# Minibinder design against a TlpA family protein disulfide reductase

The target was a TlpA family protein disulfide reductase from Catalimonadaceae.

Target sequence: MRNTLYPGFVALMLLMVACNSSRQEEGGETSEQGNAPQEEQSGPLSKVVLKDLEGNAINLNDYAEKTIVLNFWATWCKPCIIEMPSMEEARATLGDEFVFLLASDESIEKISKFAERQNLELPFVQLQTGVQNLQITALPTTWIIKDGEVVSEIIGAREWNTEAHIEELKNL

Starting minibinder: SKKKSLVRTLLEILDILEENGLGDVETAYKAILFYMNQYQRENADDDDDDEVNELILKVFERYQKGKNKDFESLRDFLIEQAQ

This is the structural model for those sequences.
């Protein structure tokens, strides 16, 4: 009984997971093309283009002295939504040395409506780069960025506010 | 049930991966996590199904924990969920 999956879906799935499995968390080679969106970003961060919910560009270099928790989510992603309260608590505990950014590649209107309904104190932003263009194969995925580098990738929902996970973030 | 149908599809994905020489457990998890995201996206307007949501969370948790990270233990887990 193998006819429940579309051939196109199987092909896309194999490409996404096979390629993503072989990719290390090293930035790619130094790009020779000057790319404007993220000045002086290299590797996977060079493709990250963010806007706040007012449409203003967000430059990750503005947070270069901080640890960035960049979370990729979507309004249809139940595990993404379930982890948000613990992320809010973790953010409050960790303080201003950590910058949380919750990035969805959906429209600003859709993200804003979701944010209003959730009644959470979390920094929702728009990712203009599709998550597939970042080779993210599952949501939620969270990148921990320090000194302009992705130092950790967490795939799947997490209980962010446990002492163990708080200490893990502090020691990266 | 929707849960049992989803689990059978996840098991089919594992079969396809093995047939294509991609039967390592890391690839298996990423493939089924990817499919579960697509399932959620396509069913976003439907009523919530607690059994499906619980299954999805359990699979993500197993991936994160690292315990029982071999292909056959993942297959056995999914078989149990289909019962």
């Amino acid at each position: 009984m193998r006819n429940t999956l579309y051939p196109g879906f199987v092909a896309l799935m194999l490409l996404m997971v096979a390629c993503n499995s072989s990719r290390q968390e090293e930035g790619g080679e130094t790009s020779e093309q000057g790319n404007a969106p993220q000045e002086e970003q290299s590797g996977p961060l060079s493709k990250v283009v963010l806007k706040d919910l007012e449409g203003n560009a967000i430059n990750l270099n503005d947070y270069a002295e901080k640890t960035i928790v960049l979370n990729f989510w979507a309004t249809w992603c139940k595990p993404c939504i379930i982890e948000m309260p613990s992320m809010e608590e973790a953010r409050a505990t960790l303080g201003d040395e950590f910058v949380f950014l919750l990035a969805s590649d959906e429209s600003i209107e859709k993200i804003s409506k979701f944010a209003e309904r959730q009644n959470l104190e979390l920094p929702f932003v728009q990712l203009q780069t599709g998550v597939q263009n970042l080779q993210i194969t599952a949501l939620p995925t969270t990148w921990i960025i320090k000194d302009g580098e992705v130092v950790s990738e967490i795939i799947g929902a997490r209980e962010w506010n446990t002492e163990a996970h708080i200490e893990e973030l502090k020691n990266l | 049930s929707k849960k049992k149908s989803l689990v059978r599809t996840l098991l089919e994905i594992l079969d396809i991966l093995e047939e294509n020489g991609l039967g390592d457990v890391e690839t298996a998890y990423k493939a089924i996590l990817f499919y579960m995201n697509q399932y959620q996206r396509e069913n976003a307007d439907d009523d919530d199904d607690d059994e499906v949501n619980e299954l999805i969370l359990k699979v993500f948790e197993r991936y994160q924990k690292g315990k029982n990270k071999d292909f056959e233990s993942l297959r056995d887990f999914l078989i149990e969920q289909a019962q």

All structures and outcomes here were computed rather than measured, with each change judged by how a predictive model rated the interface.

## Around the target's W76 and K78

Round 1 changed N to H at both positions 37 and 53, and the variant ranked far lower than the starting design. Binder N37, in helix 2, had rested against target W76, A138 and L139 and hydrogen-bonded to the L139 backbone, while binder N53, in helix 3, had touched target K78. The variant could not be placed reliably, and neither histidine could be blamed separately.

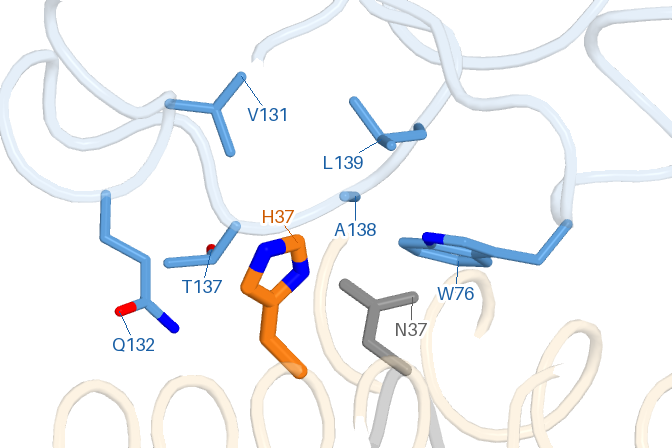
N to H at binder position 37, with the old side chain in gray, the new one in orange and target residues, including W76, A138 and L139, in blue. Dashes in these pictures mark polar contacts in a single prediction; the description keeps to bonds found in a majority of the models.

Round 2 tried N to I at position 37 alone, which was predicted to diminish binding sharply. Again no trustworthy binding mode emerged. Isoleucine is close to asparagine in size, but its branched hydrocarbon side chain cannot hydrogen-bond, so losing the link to the target's L139 backbone was a likely cause.

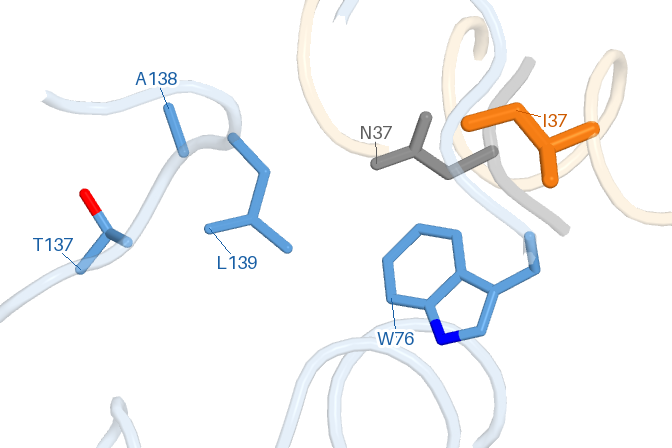
N to I at binder position 37, near target W76, T137, A138 and L139.

In round 3, R to E at position 41 ranked much worse. Binder R41, in helix 2, had lain against target W76, whereas the glutamate variant had no dependable placement. A long, positive side chain can sit favorably against an indole ring, and a shorter, negative one probably suited that surface poorly.

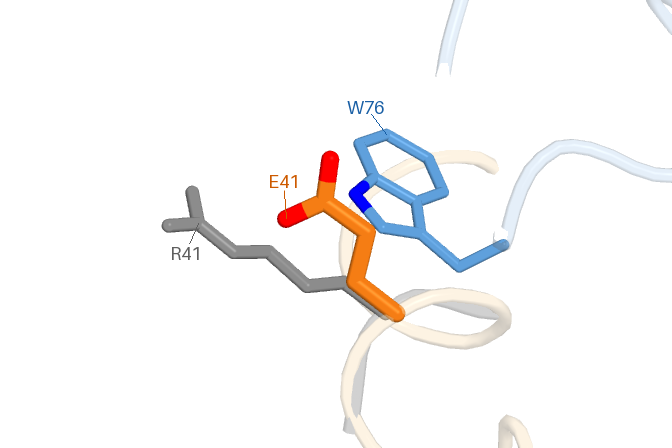
R to E at binder position 41 beside target W76, with the variant overlaid on the earlier design's pose.

Round 4 combined D to N at position 15 with N to R at position 53, and ranked lower. Binder position 15, in helix 1, had no consistent target contact in either form. R53 reached target I82 instead of K78, and the salt bridge from binder D48 to target K78 disappeared. An added positive charge near that lysine may have disturbed the pairing, although the two changes were not separated.

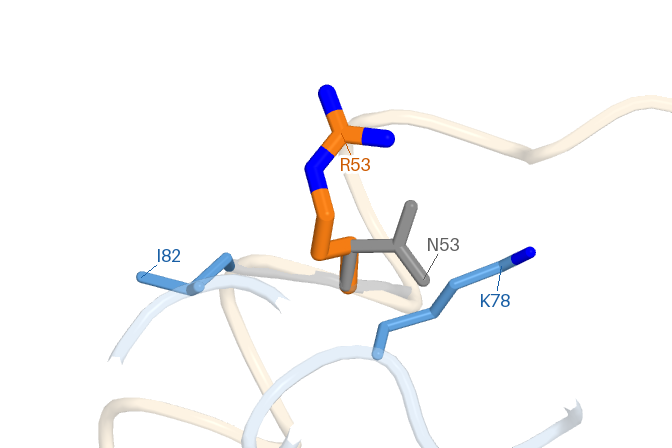
N to R at binder position 53, with target K78 and I82.

## The target's N-terminal helix and the loop around L139

Round 5 made the change F to N at position 34, and the ranking hardly moved. Binder F34, in helix 2, had spread across target F9, M13, M16 and T137. Asparagine gave up that packing and hydrogen-bonded to the T137 backbone, while binder L33 lost touch with target A138. Either the new bond compensated or the ring had contributed little.

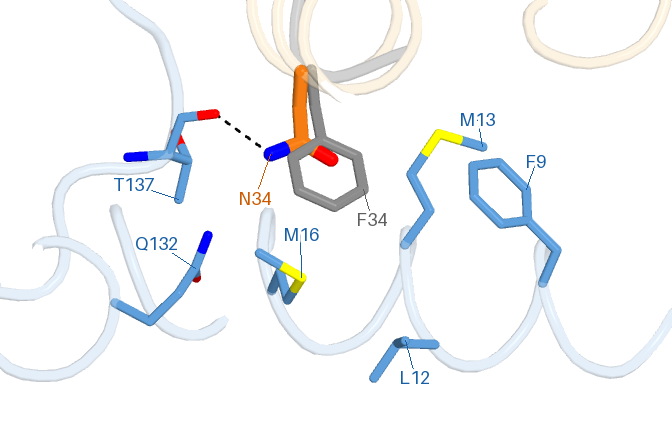
F to N at binder position 34, with target F9, M13, M16 and T137.

Round 6 paired L to W at position 17 with D to E at position 48, and ranked level with the running best, still the starting design. In helix 1, binder W17 added target M13 to the leucine's contact with L14, and binder E48, in a loop, preserved the salt bridge to target K78. Binder K30 gained a hydrogen bond to target N20, but binder Q64 lost one to the G156 backbone, and binder F60 moved from target L139 and G156 toward P140. These gains and losses may have canceled.

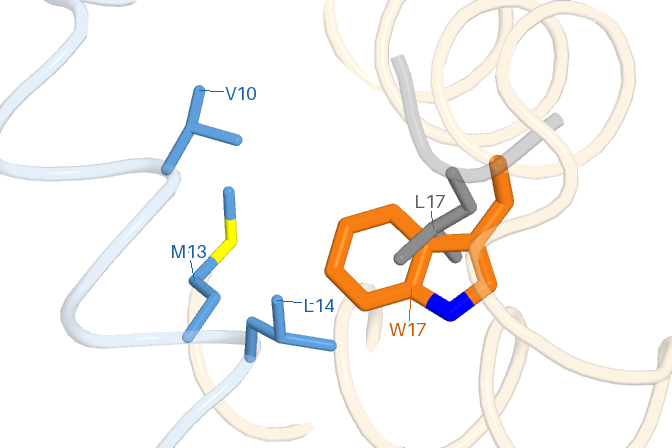
L to W at binder position 17, with target V10, M13 and L14.

With N to W at position 37 in round 7, the design fell far down the ranking. Its position on the target became uncertain. The bulky indole probably could not reproduce the small amide's fit between target W76 and A138, or its hydrogen bond to the L139 backbone.

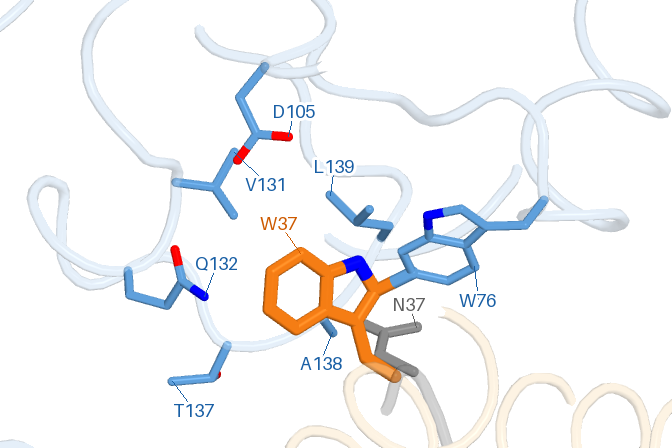
N to W at binder position 37, among target residues including W76, A138 and L139.

Round 8 introduced F to M at position 60, which was predicted to boost binding. Binder F60, in helix 3, had contacted target P79, L139 and G156. Methionine kept P79 and G156 and exchanged L139 for P140, suggesting that a flexible hydrophobic chain fitted between the prolines better than a rigid ring. Binder L33 and Q64 lost their packing against target A138 and G156, respectively. This variant became the running best, and M60 was carried forward.

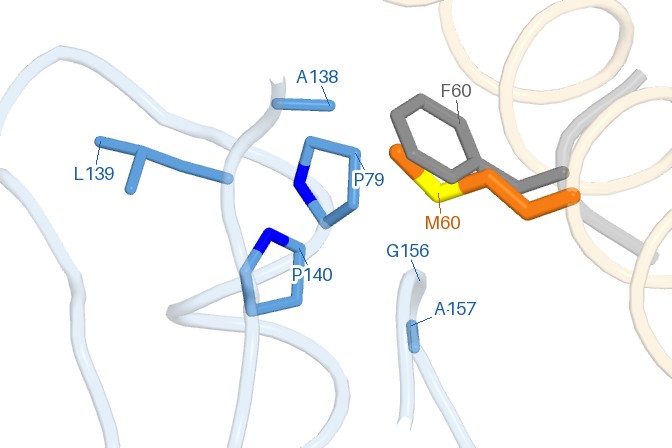
F to M at binder position 60, with target P79, L139, P140 and G156.

## The face of binder helix 2

In round 9, R to K at position 41 left predicted binding essentially unchanged, and the running best kept its arginine. Lysine lay against target W76 just as arginine had. Set beside the glutamate result, this suggested that a long, positive side chain mattered more than the guanidinium group itself.

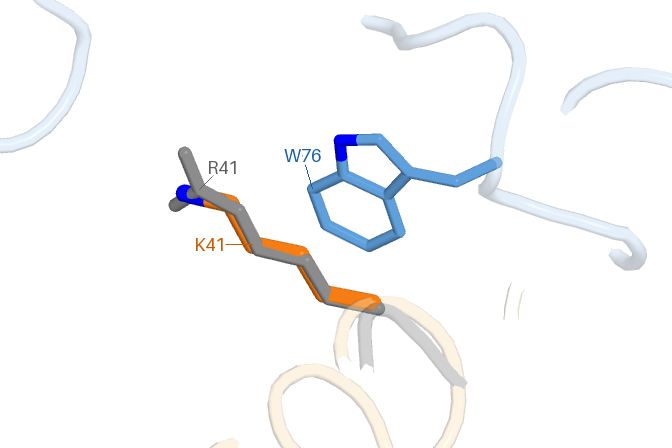
R to K at binder position 41, beside target W76.

Round 10 tested F to Q at position 34 and ranked about even with the running best. Binder F34 had touched target M13, M16 and T137, of which glutamine retained only T137. Binder K30 also came into contact with that threonine. The packing against the methionines appeared dispensable.

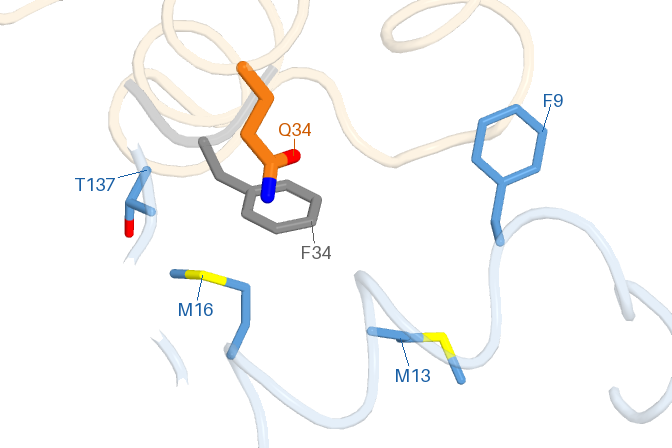
F to Q at binder position 34, with target M13, M16 and T137.

Round 11 brought together N to F at position 37 and Y to H at position 63, and the pair ranked far worse. Binder Y63, in helix 3, had leaned on a target strand at I155, but the variant yielded no credible arrangement to compare. Phenylalanine could not supply the hydrogen bond to the target's L139 backbone. Given the earlier results at position 37, that change could have been enough, leaving the effect of H63 unknown.

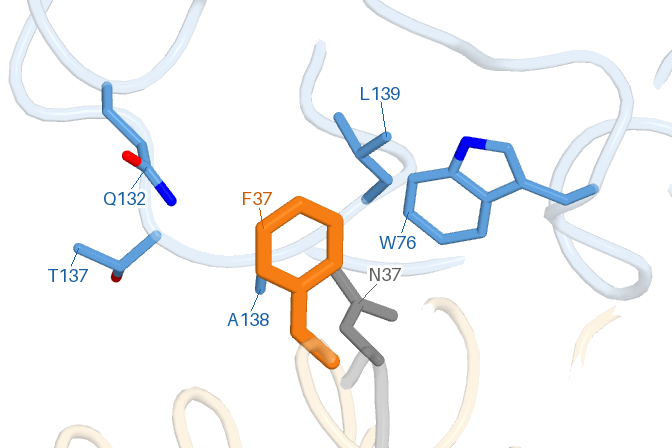
N to F at binder position 37, near target W76, A138 and L139.

Round 12, T to I at position 27 with F to K at position 34, made no appreciable difference to the ranking. Binder I27, in helix 2, did not maintain the threonine's contact with target V17, and K34 only grazed target M16 and T137. Binder I13 and Y35 lost target M13 and L5, respectively, while binder K30 gained T137 and M60 gained A157. Contacts with the target's N-terminal segment could apparently loosen at little net cost.

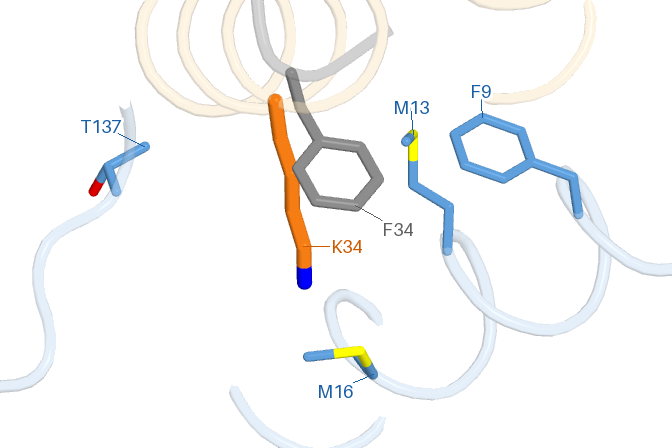
F to K at binder position 34, with target M13, M16 and T137.

## Hydrophobic patches at the target's P79 and L14

Round 13 changed L to M at position 57, and the result ranked below the running best. Binder L57, in helix 3, had sat against target P79, and methionine kept that contact while also reaching A157. The contacts did not explain the decline, though leucine's compact, branched shape may simply have fitted better.

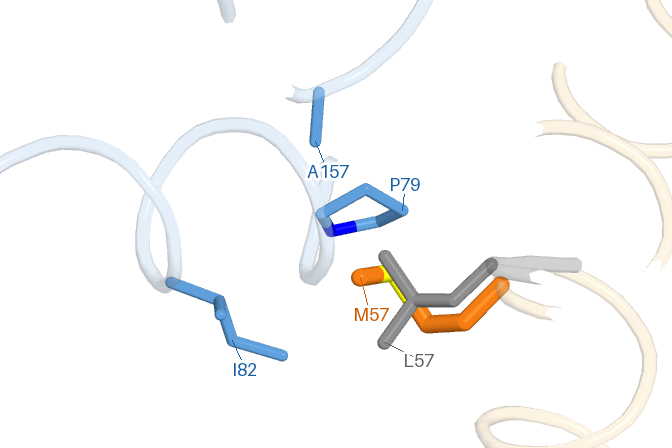
L to M at binder position 57, with target P79, I82 and A157.

In round 14, L to F at position 22 and T to V at position 27 together ranked much the same as the running best. Binder L22, in a loop, had only brushed target L14, and phenylalanine made fuller contact. Binder V27 met target V17 as the similarly shaped threonine had. Extra hydrophobic surface along this target helix brought no evident benefit, and neither change was kept.

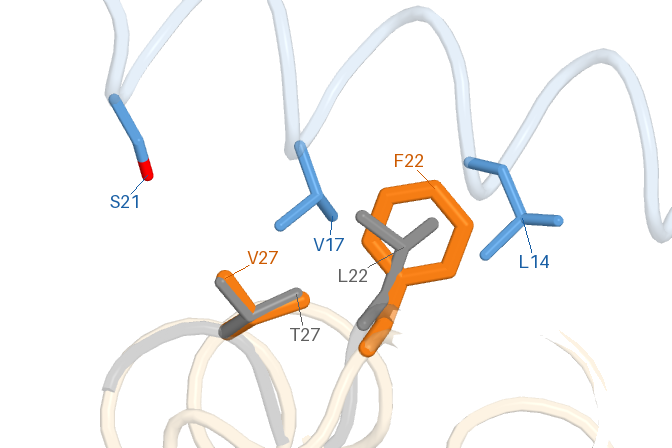
L to F at binder position 22 and T to V at position 27, with target L14, V17 and S21.

## Binder helices 2 and 3 near the target's W76

Round 15 combined N to I at position 37 with Q to R at position 40, and predicted binding dropped steeply. The binder shifted, with I37 now against target Q132 and T137 and the hydrogen bond to the L139 backbone gone. Binder Q40, in helix 2, had touched target W76 and hydrogen-bonded to the K78 backbone. Arginine kept W76 but lost that bond and approached the like-charged target K110.

Binder F34 and Q38 found target Q132, and L33 found T137, but these new contacts did not make up the difference. Because I37 alone had already ranked far lower, the arginine's share was unclear.

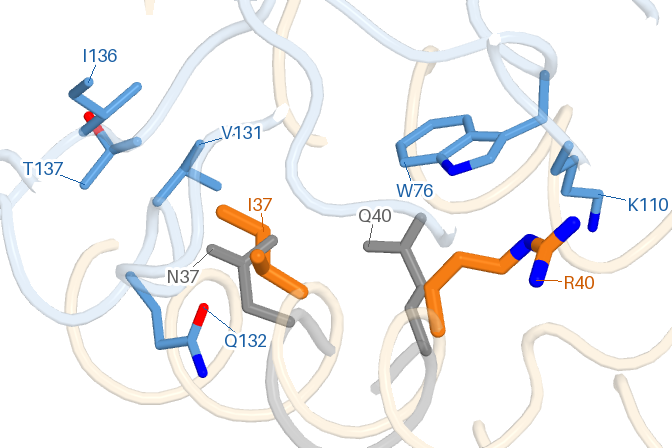
N to I at binder position 37 and Q to R at position 40, with target W76, K110, Q132 and T137 and the old binder overlaid on the new pose.

Round 16 tried F to Y at position 34, with no real change in rank. Tyrosine stayed against target M13 and M16 and traded T137 for F9. Like the other replacements here, it pointed to a position tolerant of quite different side chains.

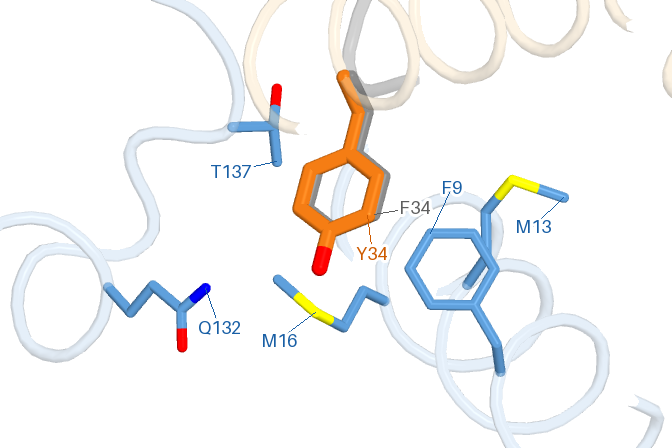
F to Y at binder position 34, with target F9, M13, M16 and T137.

Round 17 joined R to K at position 41 with N to V at position 53, and the design ranked higher. Binder K41 remained against target W76, and V53 against K78. Binder N37 lost its packing contact with target L139 but kept the backbone hydrogen bond. Since K41 alone had been neutral in round 9, valine was the likelier source of the gain, though it was never tried by itself. Its small nonpolar side chain may have suited the hydrocarbon stem of target K78 while leaving the salt bridge with binder D48 intact. Both changes were kept.

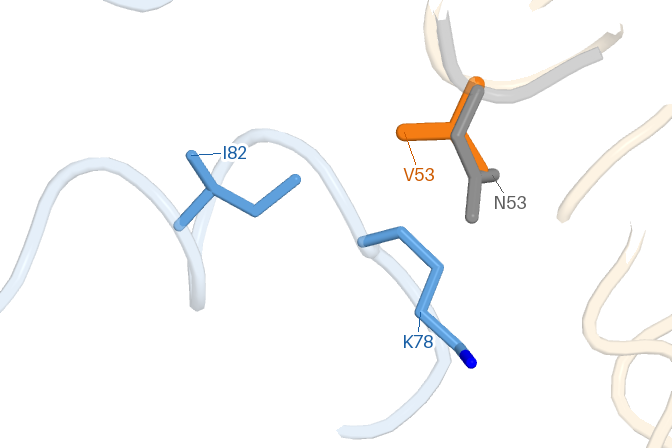
N to V at binder position 53, with target K78 and I82.

## What the target wants from a binder

The best design overall carried R to K at position 41, N to V at position 53 and F to M at position 60. It ranked far above the starting design, with a confidently predicted interface.

Final minibinder: SKKKSLVRTLLEILDILEENGLGDVETAYKAILFYMNQYQKENADDDDDDEVVELILKVMERYQKGKNKDFESLRDFLIEQAQ

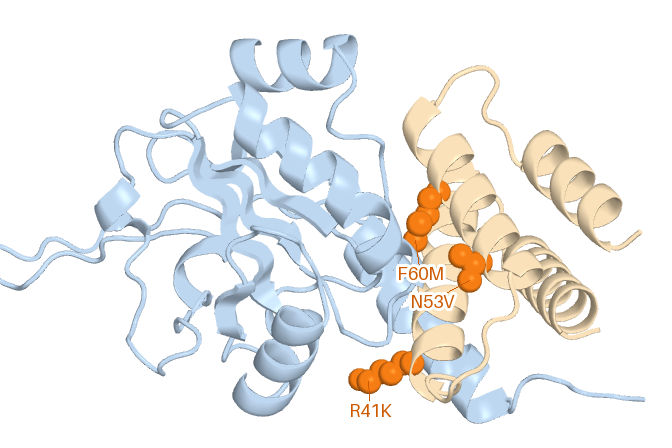
The final complex, with the target in pale blue, the binder in pale orange and the side chains that differ from the start as orange spheres.

The predictions favored a binder anchored around target W76, K78, P79 and the loop holding L139. Asparagine at binder position 37 appeared central, with its amide bonded to the L139 backbone, and every variant that replaced it ranked far lower. Binder Q40 and Q64 also bonded to target backbone, at K78 and at I155 to A157, and Y63 rested on I155, although none was tested alone. Beside target W76, binder position 41 favored arginine or lysine.

Around target K78, the predictions favored an acidic partner at binder position 48 and, probably, a small nonpolar residue at 53. Against target P79, they preferred leucine at binder position 57 and methionine at 60. Binder positions 17, 22, 27 and 34, facing the target's N-terminal helix, tolerated the changes tried without clear gain.

The predictions argued against aromatic or branched hydrophobic residues at binder position 37, glutamate at 41 and methionine at 57. Less certainly, they also disfavored arginine at 40 or 53, where it came close to the target's lysines.